The starting design is a 69-residue helical minibinder against the cell wall protein PhiA from Pleosporales, possibly just one domain of it.

Target sequence: MQFTTAFIASAAALTASALPQTTPIATGQGFGVITIRSGSEIQNSGVQAARSSLLVNAKSQNASCDAESNFATFYINEEKELHLWESKTSYRPQTVFVDRSGMGQGLIGYTTGVQPLPRNGENKGWEIVNGELKFKGTGLQACPGSIDGAWSLWLQGLDKPGWNENCTSVIASAIKTDSPIGCWYTE

Starting binder: QVRYEDLTPEQREIFPDFYQLFRIILRRFGIKRKAGARRLFKKYIEAASEDDRIILDAVEREFLKLKPN

In silico complex, binder last:
């Protein structure tokens, strides 16, 4: 067990310490989301919620938050619904939906309070798979051209959802937080 | 042009769902002016089924406050 054993032990230690660990996210646990797409301007960008939409690179959410925050915090409940983490002082339930119909074209939005789902909206089927946020096994894409140069999030499937140009697939990487900040996001 | 009052009861139940969808879309793109909204409505109306076009025409009228011709 000479220097080859020390090399094997070093390789084992490197393997054990170099392996990335996905952070498991339990039902009801808060998480943020970052978009991963190397070479894009949205690489490692925090997901935001504003105007009943999920956005990245918006200047401000203009949300009413329990503490200063410019990023959205989510949780997934037992029914596989994706919720925005509610403000304690301005409580309004806000539930994320997808519209996969020919009209919605993979639109992702959220309802606030007693607002009904859109006719073809679906709000159940959200999951985190190997650290990636998906809807019924489908990942997300991002499209430029929202307000002030922000990008909007859409479900993957169409090349030009909502007739957006220059959309790109992203990994919506879920990042656990033990200190979620609740907000009432704009509608 | 189709008004909300011209819709059947079944179509009126769908009207708010399309209204909400377009409100989200217009706000997402920052569309504040009639010309931009009209261009977007044209794309959606052309892509819709014939049954949905009737409802969408009423939604467009309400969103844009167009006067009857």
């Amino acid at each position: 067990m000479q220097f080859t054993t020390a090399f094997i032990a070093s390789a084992a230690a490197l393997t054990a310490s170099a392996l990335p660990q996905t952070t498991p996210i339990a039902t009801g646990q808060g998480f943020g989301v970052i978009t991963i797409r190397s070479g894009s301007e949205i690489q490692n960008s925090g997901v935001q919620a504003a105007r009943s939409s999920l956005l990245v690179n918006a200047k401000s959410q203009n949300a009413s938050c329990d503490a200063e925050s410019n990023f959205a915090t989510f949780y997934i409940n037992e029914e596989k619904e994706l919720h925005l983490w509610e403000s304690k002082t301005s409580y309004r339930p806000q539930t994320v939906f997808v519209d996969r119909s020919g009209m919605g074209q993979g639109l992702i939005g959220y309802t606030t309070g007693v607002q009904p789902l859109p006719r073809n909206g679906e709000n159940k089927g959200w999951e985190i798979v190997n650290g990636e946020l998906k809807f019924k096994g489908t990942g997300l894409q991002a499209c430029p051209g929202s307000i002030d140069g922000a990008w909007s999030l859409w479900l993957q499937g169409l090349d030009k959802p909502g007739w957006n140009e220059n959309c790109t697939s992203v990994i919506a990487s879920a990042i656990k937080t033990d200190s979620p900040i609740g907000c009432w996001y704009t509608e | 042009q189709v008004r909300y009052e011209d819709l059947t009861p079944e179509q009126r139940e769908i009207f708010p769902d399309f209204y909400q969808l377009f409100r989200i879309i217009l706000r997402r793109f920052g569309i504040k002016r009639k010309a931009g909204a009209r261009r977007l409505f044209k794309k959606y109306i052309e892509a819709a089924s014939e049954d949905d076009r009737i409802i969408l025409d009423a939604v467009e009228r309400e969103f844009l406050k167009l006067k009857p011709n």

Nothing here was measured in a lab: the structures are predicted, and each effect is judged from a model's assessment of the interface.

Helix 1 makes most of the contacts. Its F18, L21, F22, I24 and I25 cover a largely nonpolar target patch around F97, M103 and L107, while its R23, R27 and R28 supply hydrogen bonds. On helix 2, K43, Y44 and A47 lie against target W163. Each candidate is compared with the parent, meaning the best design so far.

## Candidate 1: R28T

R28T ranks worse than the parent. The binder's arginine hydrogen-bonds to target S53 and the I108 backbone, and rests against L107 and S152. Threonine keeps the S53 bond and a main-chain bond to target S146 but loses the rest, probably for lack of reach. A new contact between binder F29 and target G162 does not compensate.

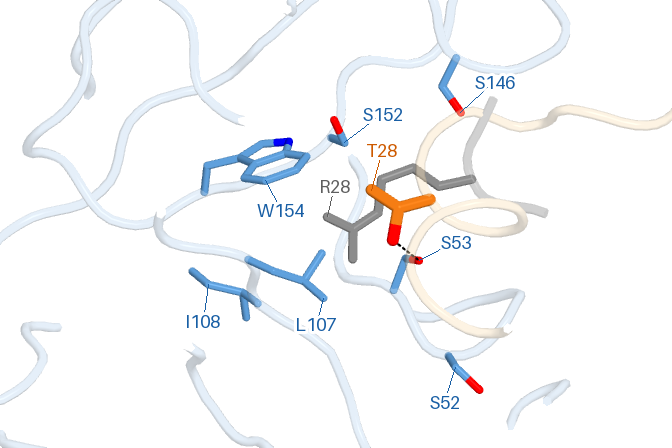
R28T near target S53, L107 and S152, with the old side chain in gray, the new one in orange and target residues in blue. In every panel, a dashed line is a polar contact in that particular model; a bond that most other predictions lack is treated as absent in the text.

## Candidate 2: R28Y

With R28Y, the design is far less likely to bind, by the model. No reliable pose emerges, so there are no new contacts to inspect. A rigid ring may not fit where the flexible arginine threads among target S53, L107 and S152.

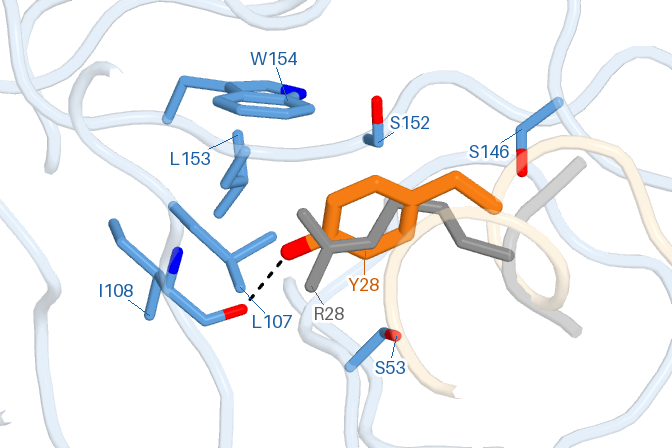
R28Y with target S53, L107, S152 and W154.

## Candidate 3: Y44L

Y44L is computed to be unfavorable. The binder's tyrosine spans target M103 and W163, whereas leucine touches only W163. Although binder F18 and Q20 gain contacts with target R119 and Q115, respectively, losing that bridge seems to matter more.

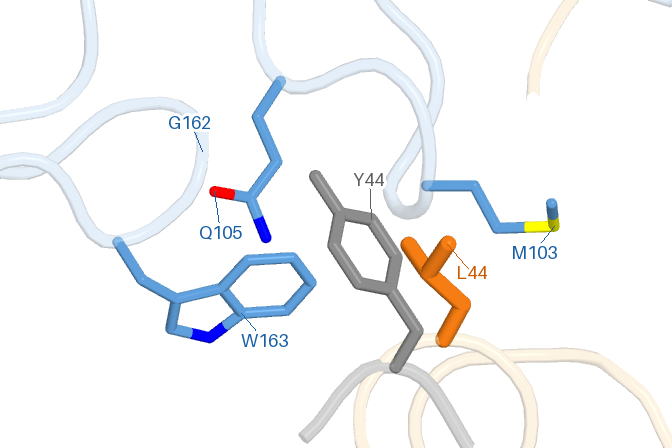
Y44L beside target M103 and W163.

## Candidate 4: Y44S

Y44S ranks far worse, and the model cannot place the binder with confidence. Serine is small and polar, so it presumably leaves bare the greasy surfaces of target M103 and W163 that the ring covers.

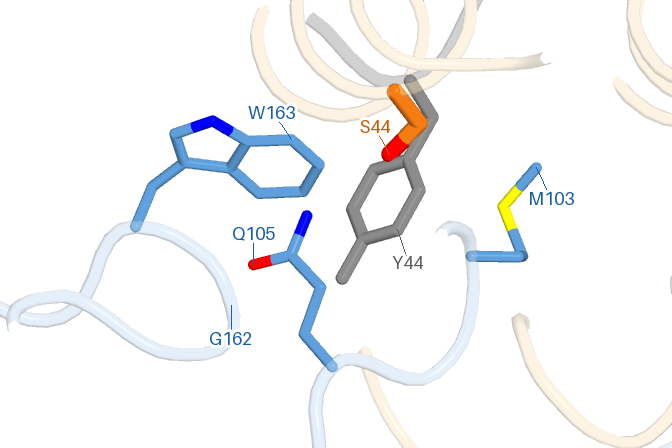
Y44S with target M103, G162 and W163.

## Candidate 5: Y44I

The Y44I candidate ranks worse than the parent. Like leucine, isoleucine holds on to target W163 and loses M103, and binder R27 also slips away from target R51. Hydrophobicity appears to preserve the pose without replacing the ring's span.

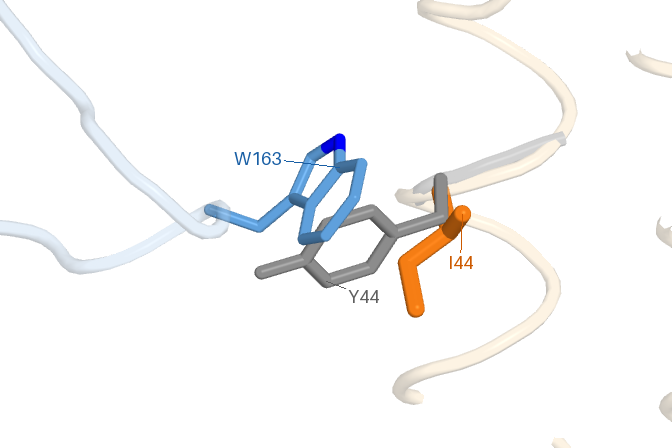
Y44I next to target W163, with the old binder laid onto the new pose.

## Candidate 6: L21S

L21S is computed to be strongly unfavorable. The binder's leucine sits against target M103 and L107, and with serine there is no dependable pose. The likely cost is a gap, plus a hydroxyl, in the middle of a nonpolar contact.

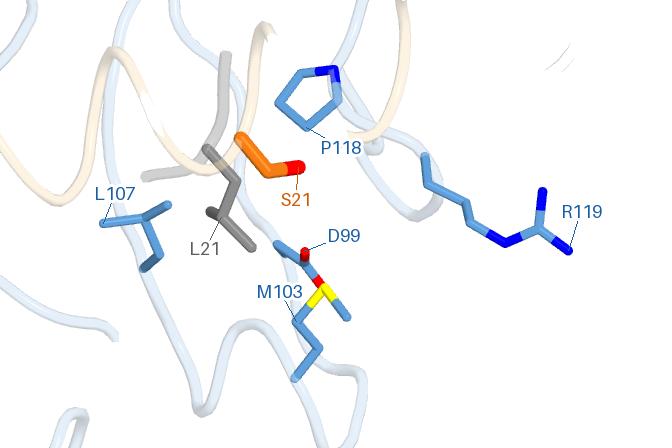
L21S among target D99, M103, L107 and P118.

## Candidate 7: R28M

R28M makes the design more likely to bind, by the model. Methionine gives up arginine's side-chain hydrogen bonds and its contact with target L107, but stays against S53 and S152 and reaches W154. Its main chain keeps the bond to target S146 and adds one to the I147 backbone.

Taken with threonine and tyrosine, this suggests that the site suits a long, flexible side chain and needs no charge. R28M joins the parent.

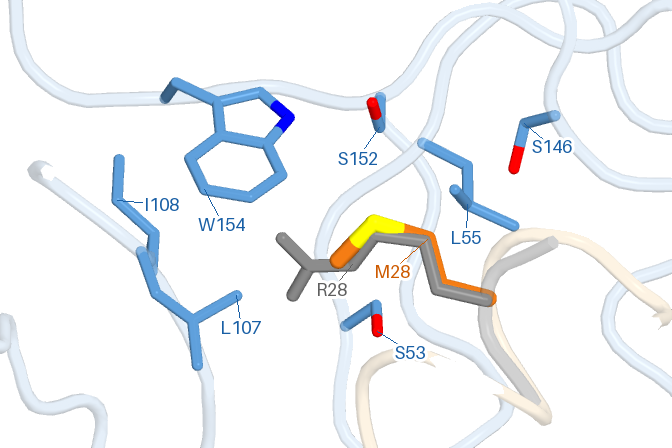
R28M with target S53, S146, S152 and W154.

## Candidate 8: R27H

R27H ranks far worse than the new parent. Histidine retains the contacts with target R51 and E187, hydrogen bonds included, and even removes a positive charge close to R51. Binder M28 gains target L107 but loses its backbone bond to I147. That loss may contribute, but the contacts do not explain so large a drop.

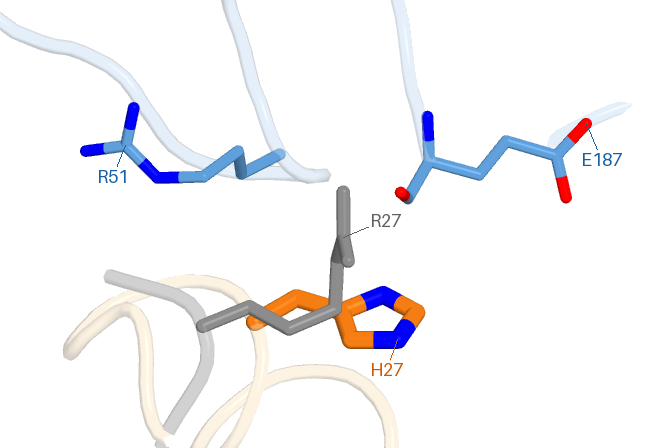
R27H beside target R51 and E187.

## Candidate 9: Y44Q

By the model, Y44Q is much less likely to bind, and no trustworthy pose is found. Glutamine is longer than serine yet fares similarly, which suggests that target M103 and W163 need a broad nonpolar partner.

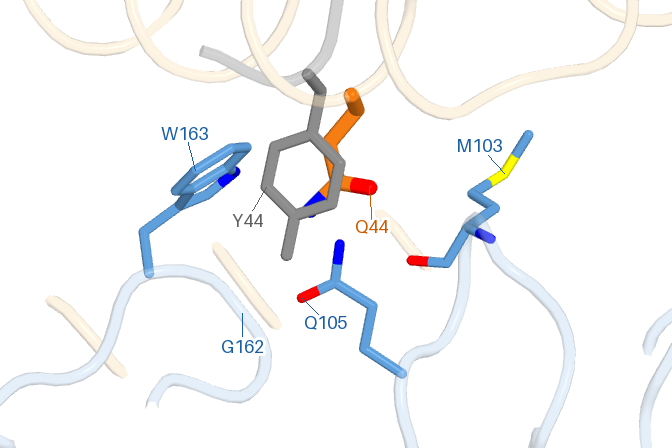
Y44Q with target M103, Q105 and W163.

## Candidate 10: R23S

R23S is computed to be highly unfavorable. In this parent, binder R23 only grazes target E187, and serine has no consistent contact. Binder R27 also moves away from the like-charged target R51. These small changes do not account for the result, though lost long-range attraction to E187 or a less stable helix could play a part.

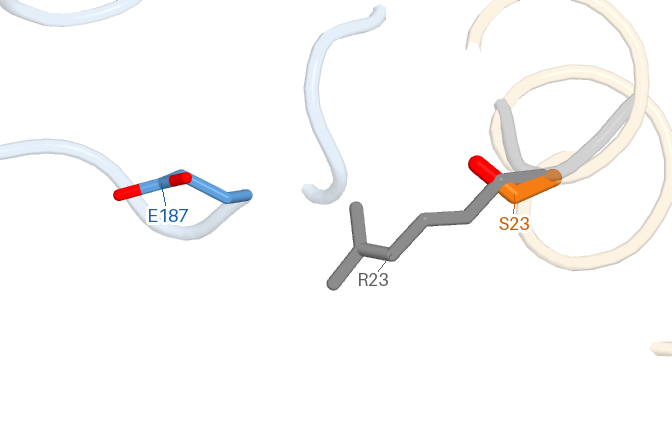
R23S near target E187.

## Candidate 11: L21R

L21R ranks far below the parent. Leucine's contacts with target M103 and L107 give way to a complex the model cannot settle. Arginine probably brings too much length and charge into this nonpolar spot, even with target D99 nearby.

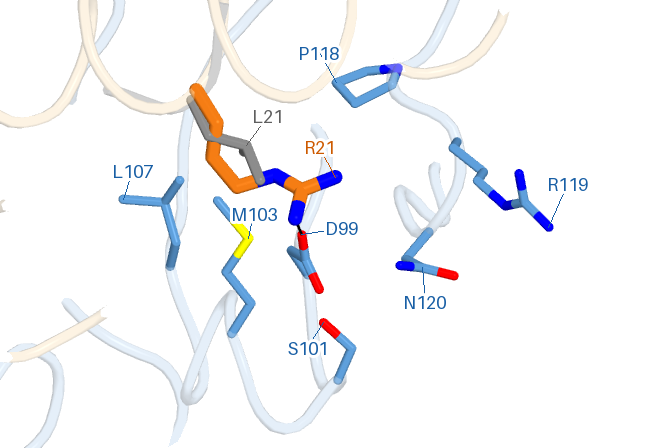
L21R among target D99, M103, L107 and R119.

## Candidate 12: D17S

D17S ranks about level with the parent. Aspartate lies against target R119, and serine keeps that contact while adding P118 and a backbone-to-backbone bond with R119. Binder F18 and Q20 also gain contacts along this side of the target, but binder F22 loses target M103 and binder I24 loses target L107. The gains and losses may cancel, and the parent keeps D17.

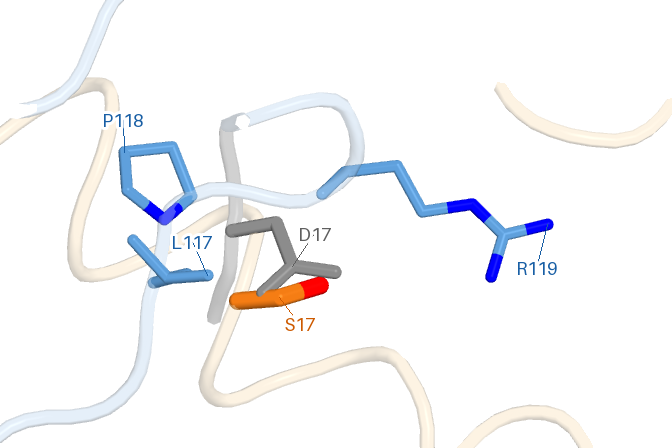
D17S beside target P118 and R119.

## Candidate 13: Q20M

Q20M is computed to be favorable. The binder's glutamine only brushes target T111, P116 and P118, whereas methionine settles against F97 and P118. A flexible nonpolar chain suits those two rings and plausibly extends the hydrophobic interface. Q20M is carried forward alongside R28M.

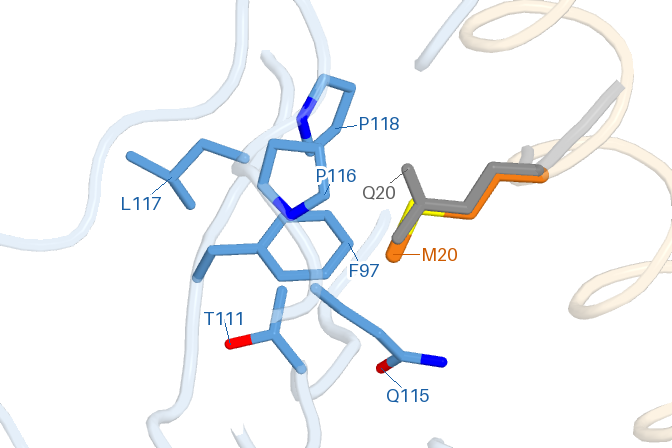
Q20M with target F97, T111, P116 and P118.

## Candidate 14: F29R

With F29R, the design ranks better. Phenylalanine rests against target N164, while arginine trades that contact for a hydrogen bond to the G162 backbone. This loop edge seems better served by a long donor that can reach a carbonyl than by a nonpolar ring. The substitution enters the parent.

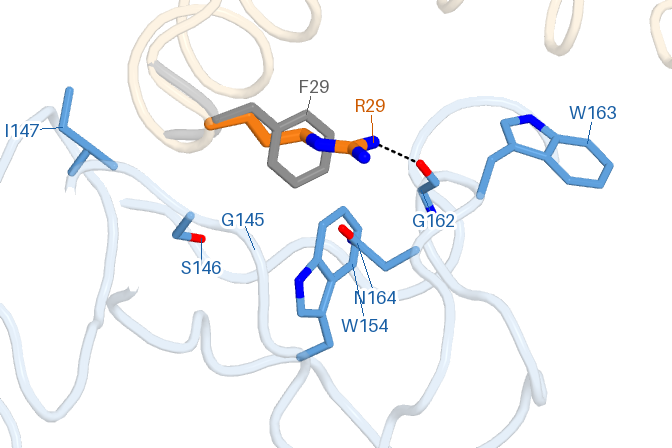
F29R near target G162, W163 and N164.

## Candidate 15: L21I

L21I is computed to be roughly neutral. Leucine now touches target D99, M103 and P118, and isoleucine keeps the latter two while exchanging D99 for L107. Binder I25 loses target L107, while binder M20, M28 and Y44 pick up contacts with target Q115, S146 and the M103 backbone, respectively. Matching leucine's size and hydrophobicity appears sufficient, and L21 stays.

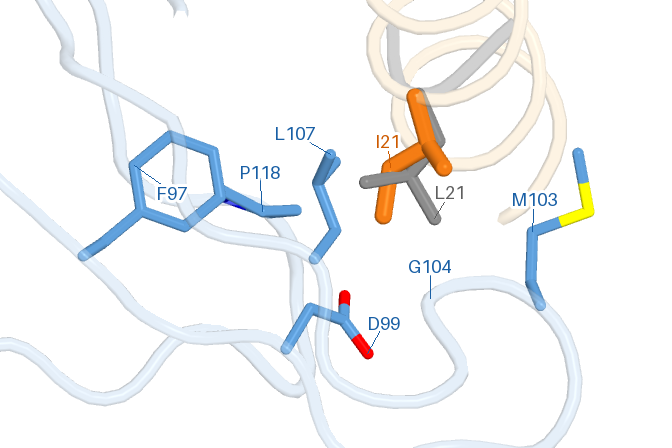
L21I among target D99, M103, L107 and P118.

## The resulting design

The best design carries Q20M/R28M/F29R. It ranks far better than the start, and its interface is predicted with confidence.

Final binder: QVRYEDLTPEQREIFPDFYMLFRIILRMRGIKRKAGARRLFKKYIEAASEDDRIILDAVEREFLKLKPN

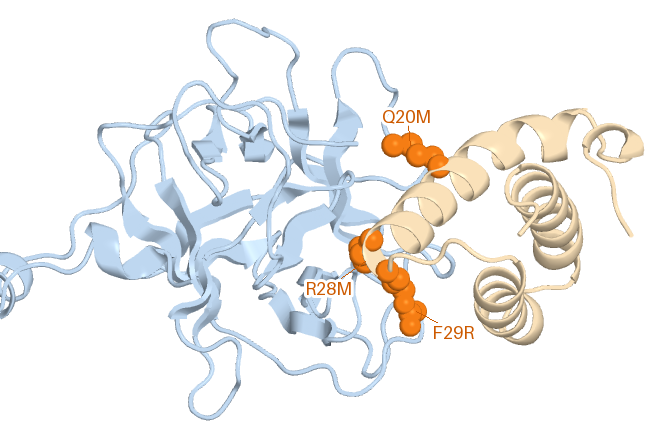
The whole final complex, with the target in pale blue, the binder in pale orange and the side chains that differ from the start as orange spheres.

## What PhiA wants from a binder

The predictions favor a nonpolar helix face over target F97, M103, L107 and P118. On the binder, that means leucine or isoleucine at 21, avoiding serine and arginine, and methionine at 20. Binder F18, F22, I24 and I25 complete this face, though they are untested.

Binder position 44 does best with tyrosine bridging target M103 and W163. Aliphatic replacements rank worse, and polar ones far worse. At binder position 28, the model prefers flexible methionine against target S53, S152 and W154, and disfavors both short threonine and bulky tyrosine.

Around the rim, the predictions favor arginine at binder position 29, bonding to the target G162 backbone, and accept aspartate or serine at 17. They also favor keeping binder R23 and R27 near target E187, since the one replacement tried at each is far more costly than its contacts would suggest.